# Minibinder substitutions against YtxJ

The target is the bacillithiol system protein YtxJ from Bacillaceae.

Target sequence: MSQQKIITVEEFETIAQEQQTFLIFKASTTCNISEDAFVEYNTYMSKNESLPSYYLYVQEARPLSNHIAEKYGVRHQSPQVLYVQNGEVTWNESHWRITVDSLTKHIG

Starting minibinder: SPLTLAKPDIAARRLEARLNKFSGPAAARTQVSLNRLKGMVRYMRAHHVSMKNERALEAFFALHDEVEEAIDRLEQ

Structure prediction before any mutation:
């Protein structure tokens, strides 16, 4: 699996400095909406292993989650996927709208 | 149907289980918001709202996220 868990703002900023294109997935613990979205996200990633991808749990990484929303000017949602290209979020989606189909349509 | 109530109802019930561990003014305010979320679930049931109804789901998601963030603050 290519997905890496991140927790801190420092980890994220290192990624953002070194990677032009990547995916961020925010999930909430104990949330069935997040559980459903995580299944879709993992399924998509199993077919797209070359795309750098990072996930966080909001409950253990709240400063990081807030930082991401502030940095890109994208309102926090959970679960939420954010597709970053060249320092900008070019697509994001949330909740039960995170599906293999929506990921494929907007990312490839 | 898969949308009838299982998923939105489960989401609201899971938030309630977390909130029930707290008391005080912040928890009481959060309970008011959670009661509104539960009311949305009842509304969606009564009107057979589909998971394809974007407006209804967006309203549900916004309130769900608001309640979850309030609970997160109580748990910190």
């Amino acid at each position: 699996m290519s997905q890496q868990k991140i927790i801190t703002v420092e980890e994220f900023e290192t990624i953002a400095q070194e990677q032009q294109t990547f995916l961020i997935f925010k999930a909430s613990t104990t949330c069935n909406i997040s559980e459903d979205a995580f299944v879709e996200y993992n399924t998509y990633m199993s077919k797209n292993e070359s795309l750098p991808s990072y996930y966080l749990y909001v409950q253990e990484a709240r400063p990081l989650s807030n930082h991401i929303a502030e940095k890109y000017g994208v309102r926090h949602q959970s679960p939420q996927v954010l597709y970053v290209q060249n320092g900008e979020v070019t697509w994001n989606e949330s909740h039960w709208r995170i599906t293999v189909d929506s990921l494929t349509k907007h990312i490839g | 149907s898969p949308l009838t109530l299982a998923k939105p109802d489960i989401a609201a019930r899971r938030l309630e289980a977390r909130l029930n561990k707290f008391s005080g003014p912040a928890a009481a305010r959060t309970q008011v918001s959670l009661n509104r979320l539960k009311g949305m679930v009842r509304y969606m049931r009564a009107h057979h709202v589909s998971m394809k109804n974007e407006r209804a789901l967006e309203a549900f998601f916004a309130l769900h996220d608001e309640v979850e963030e309030a609970i997160d603050r109580l748990e910190q």

All structures and binding effects here are predicted by computation, not measured in the laboratory.

## Trial 1: F61W+E68Q

F61W+E68Q is predicted to be affinity-reducing relative to the starting design, which remains the current lead. On binder helix 3, F61 rests against target H95, W96 and R97; the larger tryptophan trades R97 for I33. Q68 keeps the hydrogen bond to target S28. Binder helix 1 loses packing on target I33 and W96, perhaps crowded out by the indole.

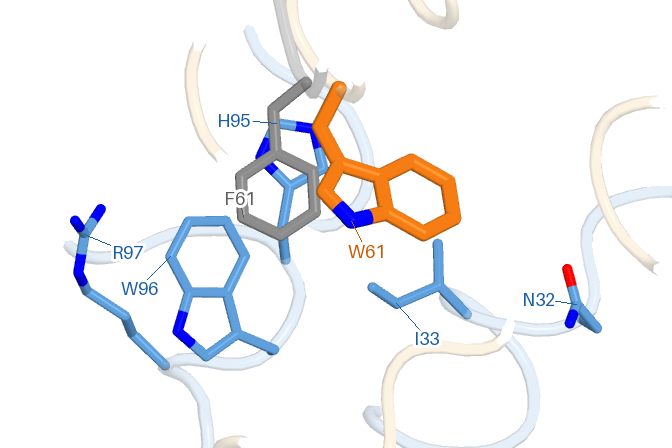
F61W beside target I33, H95, W96 and R97, with the old side chain gray, the new one orange and target residues blue. In every panel, a dashed line is a polar contact in that particular model; the text counts only contacts that most of the models share.

## Trial 2: F61W+E68Y

For F61W+E68Y, predicted binding is far lower, and the binder cannot be placed reliably. Only position 68 differs from trial 1, suggesting that, alongside W61, a bulky ring fits near target S28 less well than a slender polar side chain.

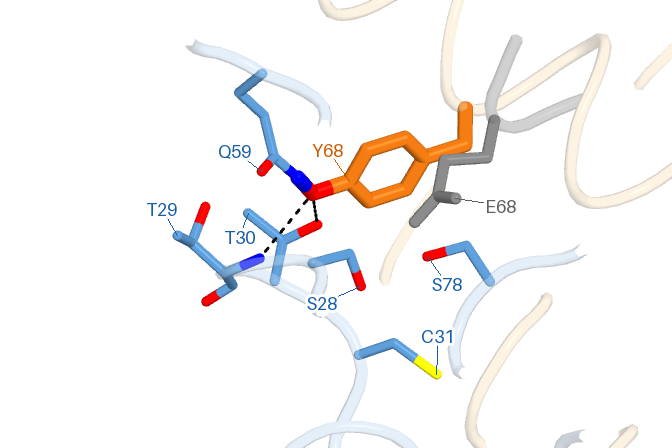
E68Y near target S28, C31 and Q59.

## Trial 3: K7M+F61I+D65N

In terms of predicted binding, K7M+F61I+D65N is neither a gain nor a loss. On binder helix 1, M7 gives up lysine's salt bridge to target D36, while on helix 3, I61 loses target W96. N65 exchanges a hydrogen bond to target H95 for one to the H76 backbone, and binder H64 bonds to H95 instead, possibly offsetting the losses.

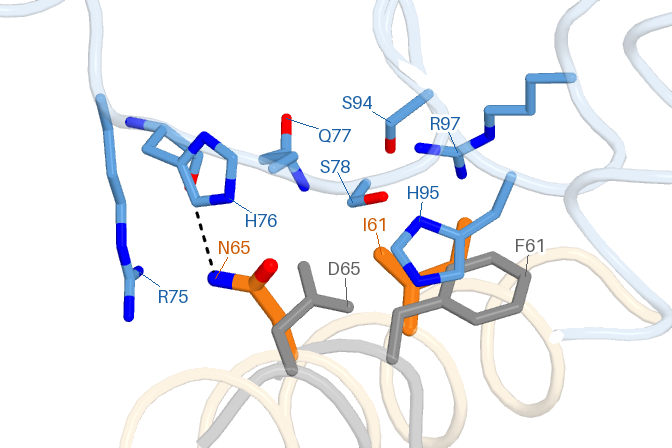
D65N and F61I near target H76, Q77, H95 and R97.

## Trial 4: I10V+A11M+E69N

The prediction marks I10V+A11M+E69N as strongly affinity-reducing, with no dependable binding mode. In the current lead, I10 and A11 sit against target N32 and I33, and E69 touches target H76. Methionine may not fit where alanine does, but its effect is not isolated.

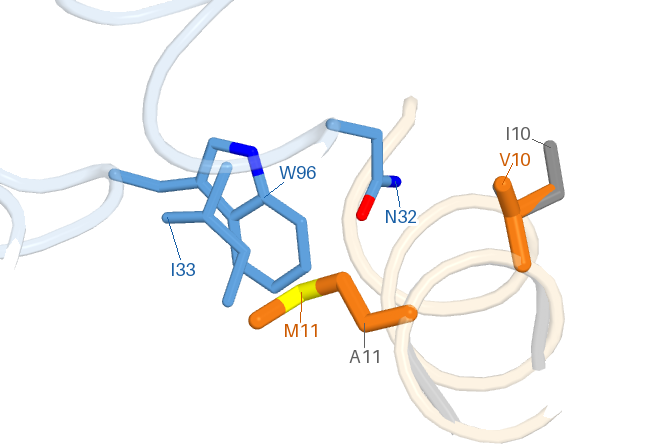
A11M and I10V overlaid on the earlier pose, by target N32, I33 and W96.

## Trial 5: R18T+E54Y+F61M

For R18T+E54Y+F61M, modelled binding is lower. Binder position 18 only grazes the target either way. On helix 3, Y54 forfeits the salt bridge to target R97, and M61 shifts from R97 toward target I33. Losing both contacts with that arginine is a plausible cost.

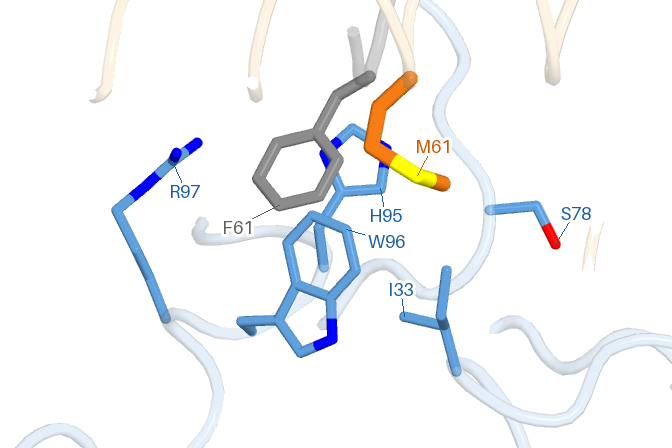
F61M among target I33, H95, W96 and R97.

## Trial 6: E54Q+F60L

In terms of computed binding, E54Q+F60L is a step backward from the current lead. Neutral Q54 holds target R97 by a hydrogen bond in place of a salt bridge, and L60 loses a faint contact with target I33. The missing charge seems the likelier cause.

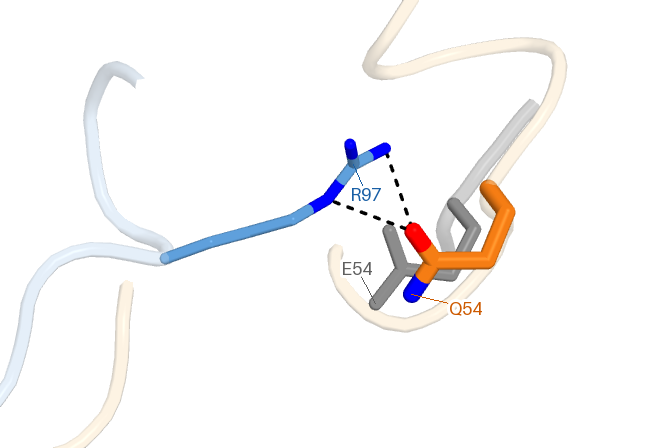
E54Q beside target R97.

## Trial 7: F61L+E68R

F61L+E68R is computed to be strongly affinity-reducing, and no trustworthy complex emerges. The binder loses its ring against target H95 and W96, and reverses the charge facing target S28. Nearby target R62 may repel the new arginine.

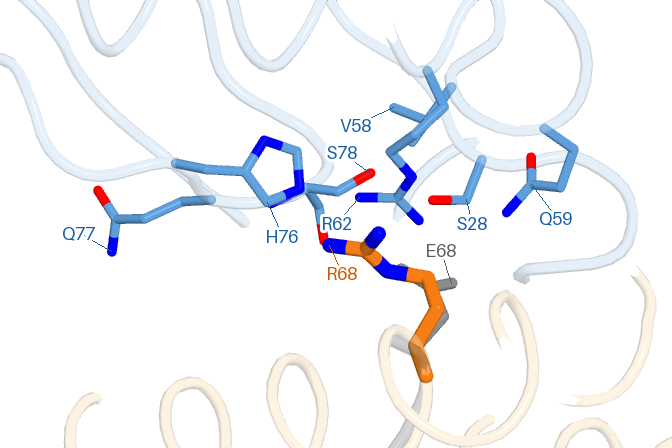
E68R overlaid on the earlier pose, near target S28, Q59 and R62.

## Trial 8: R14A+E68R

For R14A+E68R, expected binding is much lower, and the binder's placement is uncertain. Alanine removes the helix 1 arginine that bonds to the target's T30 backbone, lies against N32 and pairs with E35. Both variants with E68R fare badly, though neither tests it alone.

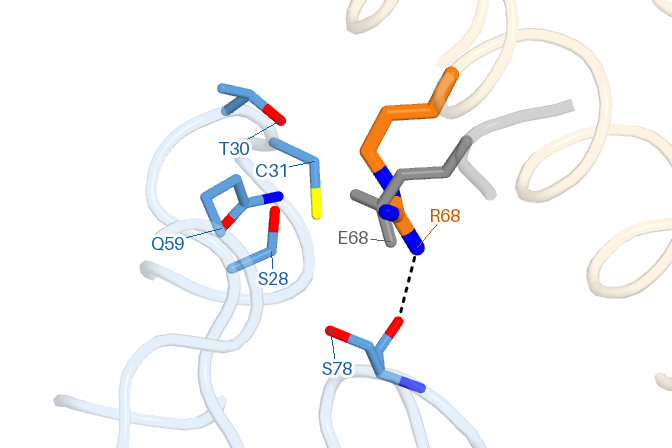
E68R near target S28, T30 and Q59.

## Trial 9: K7V+M51V+F61L

In predicted binding, K7V+M51V+F61L falls behind the current lead. V7 retains the backbone hydrogen bond with target N32 but has no charge to offer D36. Loop residue 51 loses a glancing contact with target W96, and L61 no longer reaches target R97. Any of these losses may contribute.

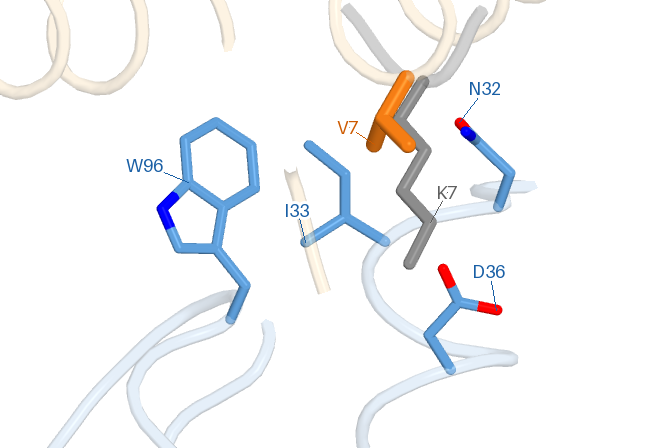
K7V beside target N32, D36 and W96.

## Trial 10: F60Y+D65G

F60Y+D65G is modelled as strongly affinity-reducing, without a reliable bound arrangement. Binder F60 only brushes target I33 and W96, whereas D65 hydrogen-bonds to target H95. Glycine removes that side chain and may also loosen helix 3.

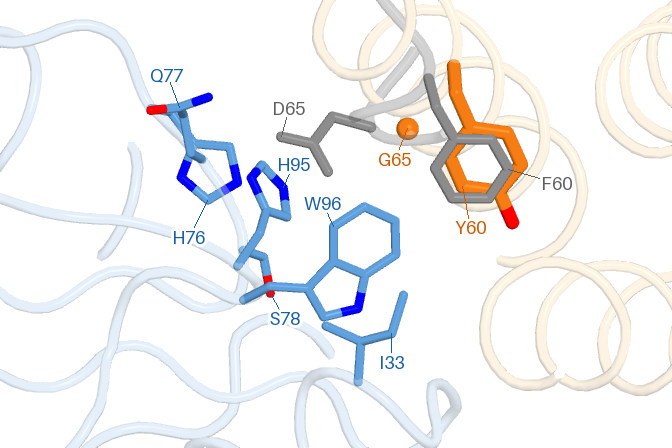
D65G and F60Y near target I33, H95 and W96.

## Trial 11: S1M+E58D

For S1M+E58D, predicted binding is higher, and both substitutions enter the current lead. On helix 3, the shorter D58 preserves the salt bridge to target R97, while binder residue 1 has no lasting contact before or after. The contacts do not explain the gain.

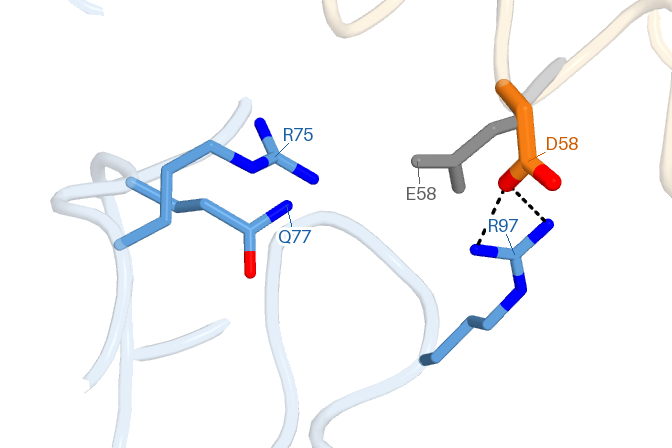
E58D near target R75, Q77 and R97.

## Trial 12: P8F+R18H+D65Y

In terms of modelled binding, P8F+R18H+D65Y is a large step backward. On helix 1, F8 loses proline's contact with target W96, while H18 settles against target T30. Y65 leans on target H76 instead of bonding to H95, hinting that this site prefers a small polar group.

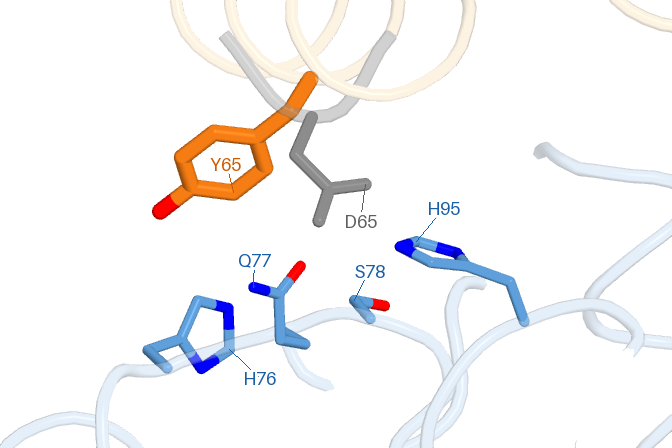
D65Y among target H76, S78 and H95.

## Trial 13: Q31R+E69D

Q31R+E69D is predicted to be affinity-neutral and is not kept. Binder position 31, on helix 2, has no steady target contact. D69 turns a marginal contact with target R62 into a salt bridge, but binder D72 stops packing there, which may cancel the benefit.

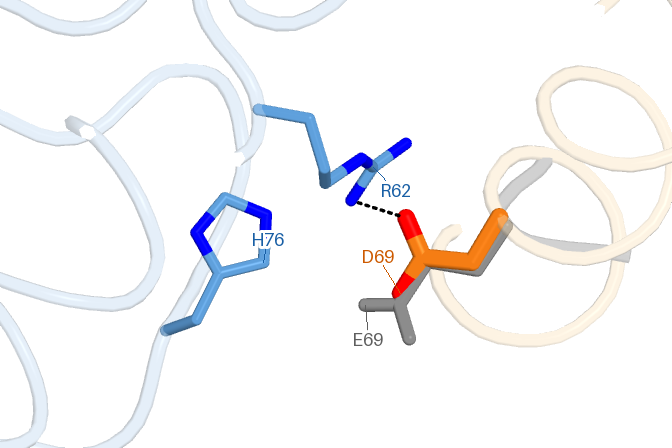
E69D beside target R62 and H76.

## Trial 14: R14A+L57A

For R14A+L57A, computed binding is far lower. Binder position 57 only skims target R97 either way, but A14 loses arginine's bonds to target T30 and E35. Binder K7 and A11 also lose their backbone hydrogen bonds with target N32, suggesting that R14 anchors helix 1.

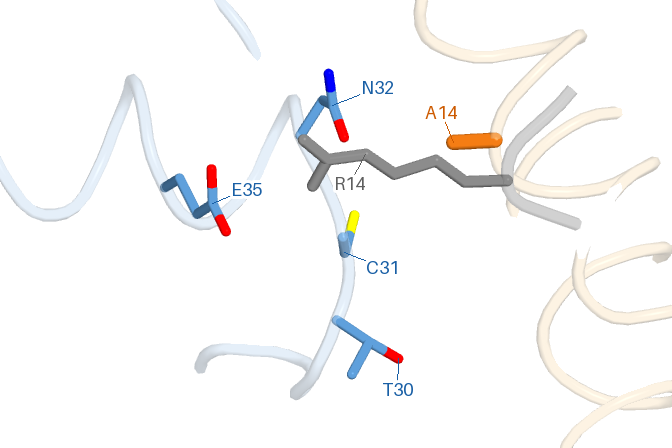
R14A facing target T30, N32 and E35.

## Trial 15: H64L+D65H

In expected binding, H64L+D65H is a major setback, yielding no credible placement. In the current lead, these helix 3 neighbors meet target I33 and H95, respectively. Histidine may be too bulky to replace D65, although H64L could also be responsible.

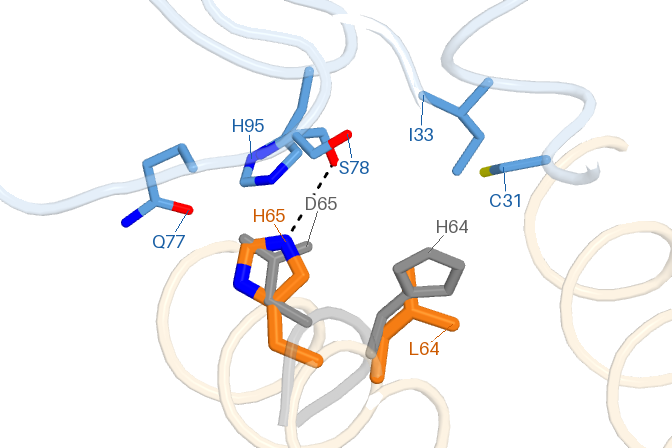
D65H and H64L near target I33, S78 and H95.

## Trial 16: P8L+F22A+E69D

P8L+F22A+E69D is predicted to be strongly affinity-enhancing, and all three join the current lead. D69 forms a salt bridge with target R62, L8 leaves target W96, and loop position 22 remains unengaged. Binder M1, R18 and L57 gain packing on target D36, T30 and W96, respectively, while binder K7, A11 and H64 lose some. Since the same bridge brings no net gain in trial 13, this repacking may matter, but no single substitution can be credited.

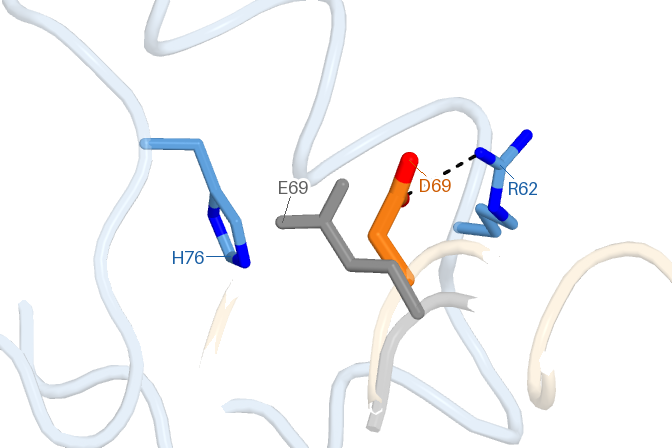
E69D facing target R62 and H76.

## Trial 17: L3F+D58N+D72H

For L3F+D58N+D72H, predicted binding is much lower. Loop residue 3 still lies against target W96. N58 reduces the salt bridge with target R97 to a hydrogen bond, and H72 touches target Q59 and R62 but loses the hydrogen bond to Q59. Removing two acids near target arginines probably weakens charge complementarity.

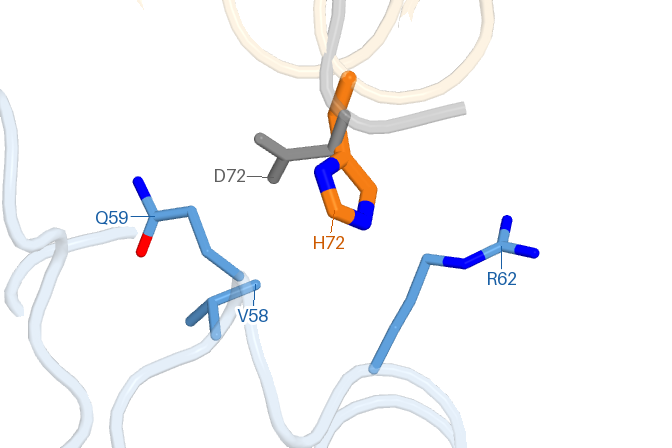
D72H near target V58, Q59 and R62.

## Trial 18: M1G+D58E+R73E

In terms of predicted binding, M1G+D58E+R73E is about level with the current lead and is not adopted. E73 replaces a like-charge encounter with target R62 by a salt bridge, and E58 still pairs with target R97. Losses may balance this: G1 leaves target D36, and binder D65 and Q76 lose target S78 and R62, respectively.

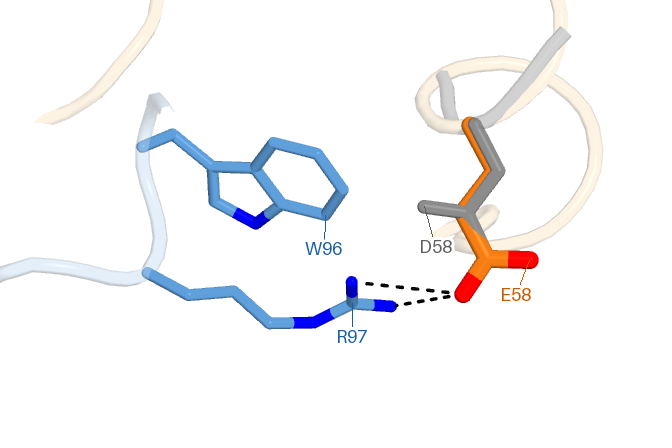
D58E beside target W96 and R97.

## Final design: S1M+P8L+F22A+E58D+E69D

The best design comes from trial 16 and is predicted to bind far better than the start, with a confidently modelled interface.

Final sequence: MPLTLAKLDIAARRLEARLNKASGPAAARTQVSLNRLKGMVRYMRAHHVSMKNERALDAFFALHDEVEDAIDRLEQ

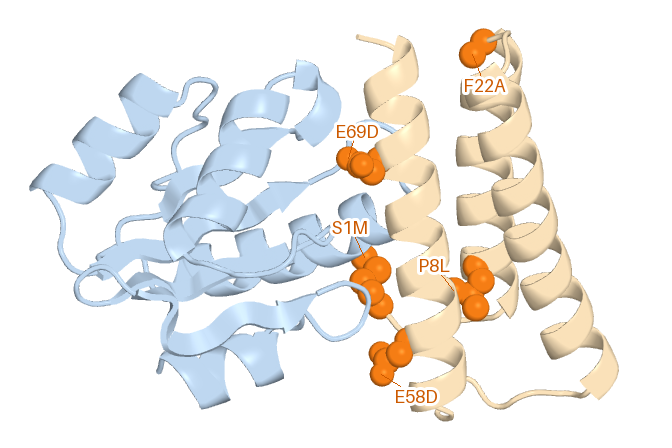
The final complex, with the target pale blue, the binder pale orange and substituted side chains as orange spheres.

On binder helix 1, the predictions favor arginine at 14 to engage target T30, N32 and E35. Binder K7, I10 and a small A11 add contacts around target N32, though K7 is replaced without net cost in one combination.

On helix 3, they favor acids at 54 and 58 for target R97, and at 69 and 72 near target R62 and Q59. Between these, a small polar aspartate or asparagine at 65 suits target H95, and glutamate at 68 suits target S28. Binder F61 covers target I33, H95 and W96, with binder L3 and L57 adding hydrophobic packing on W96.

The predictions disfavor truncating R14, neutralizing the acids facing target R97, and placing tryptophan at 61, glycine or rings at 65, or tyrosine or arginine at 68. Every trial combines substitutions, so these preferences are inferences, and an added salt bridge does not always improve predicted binding.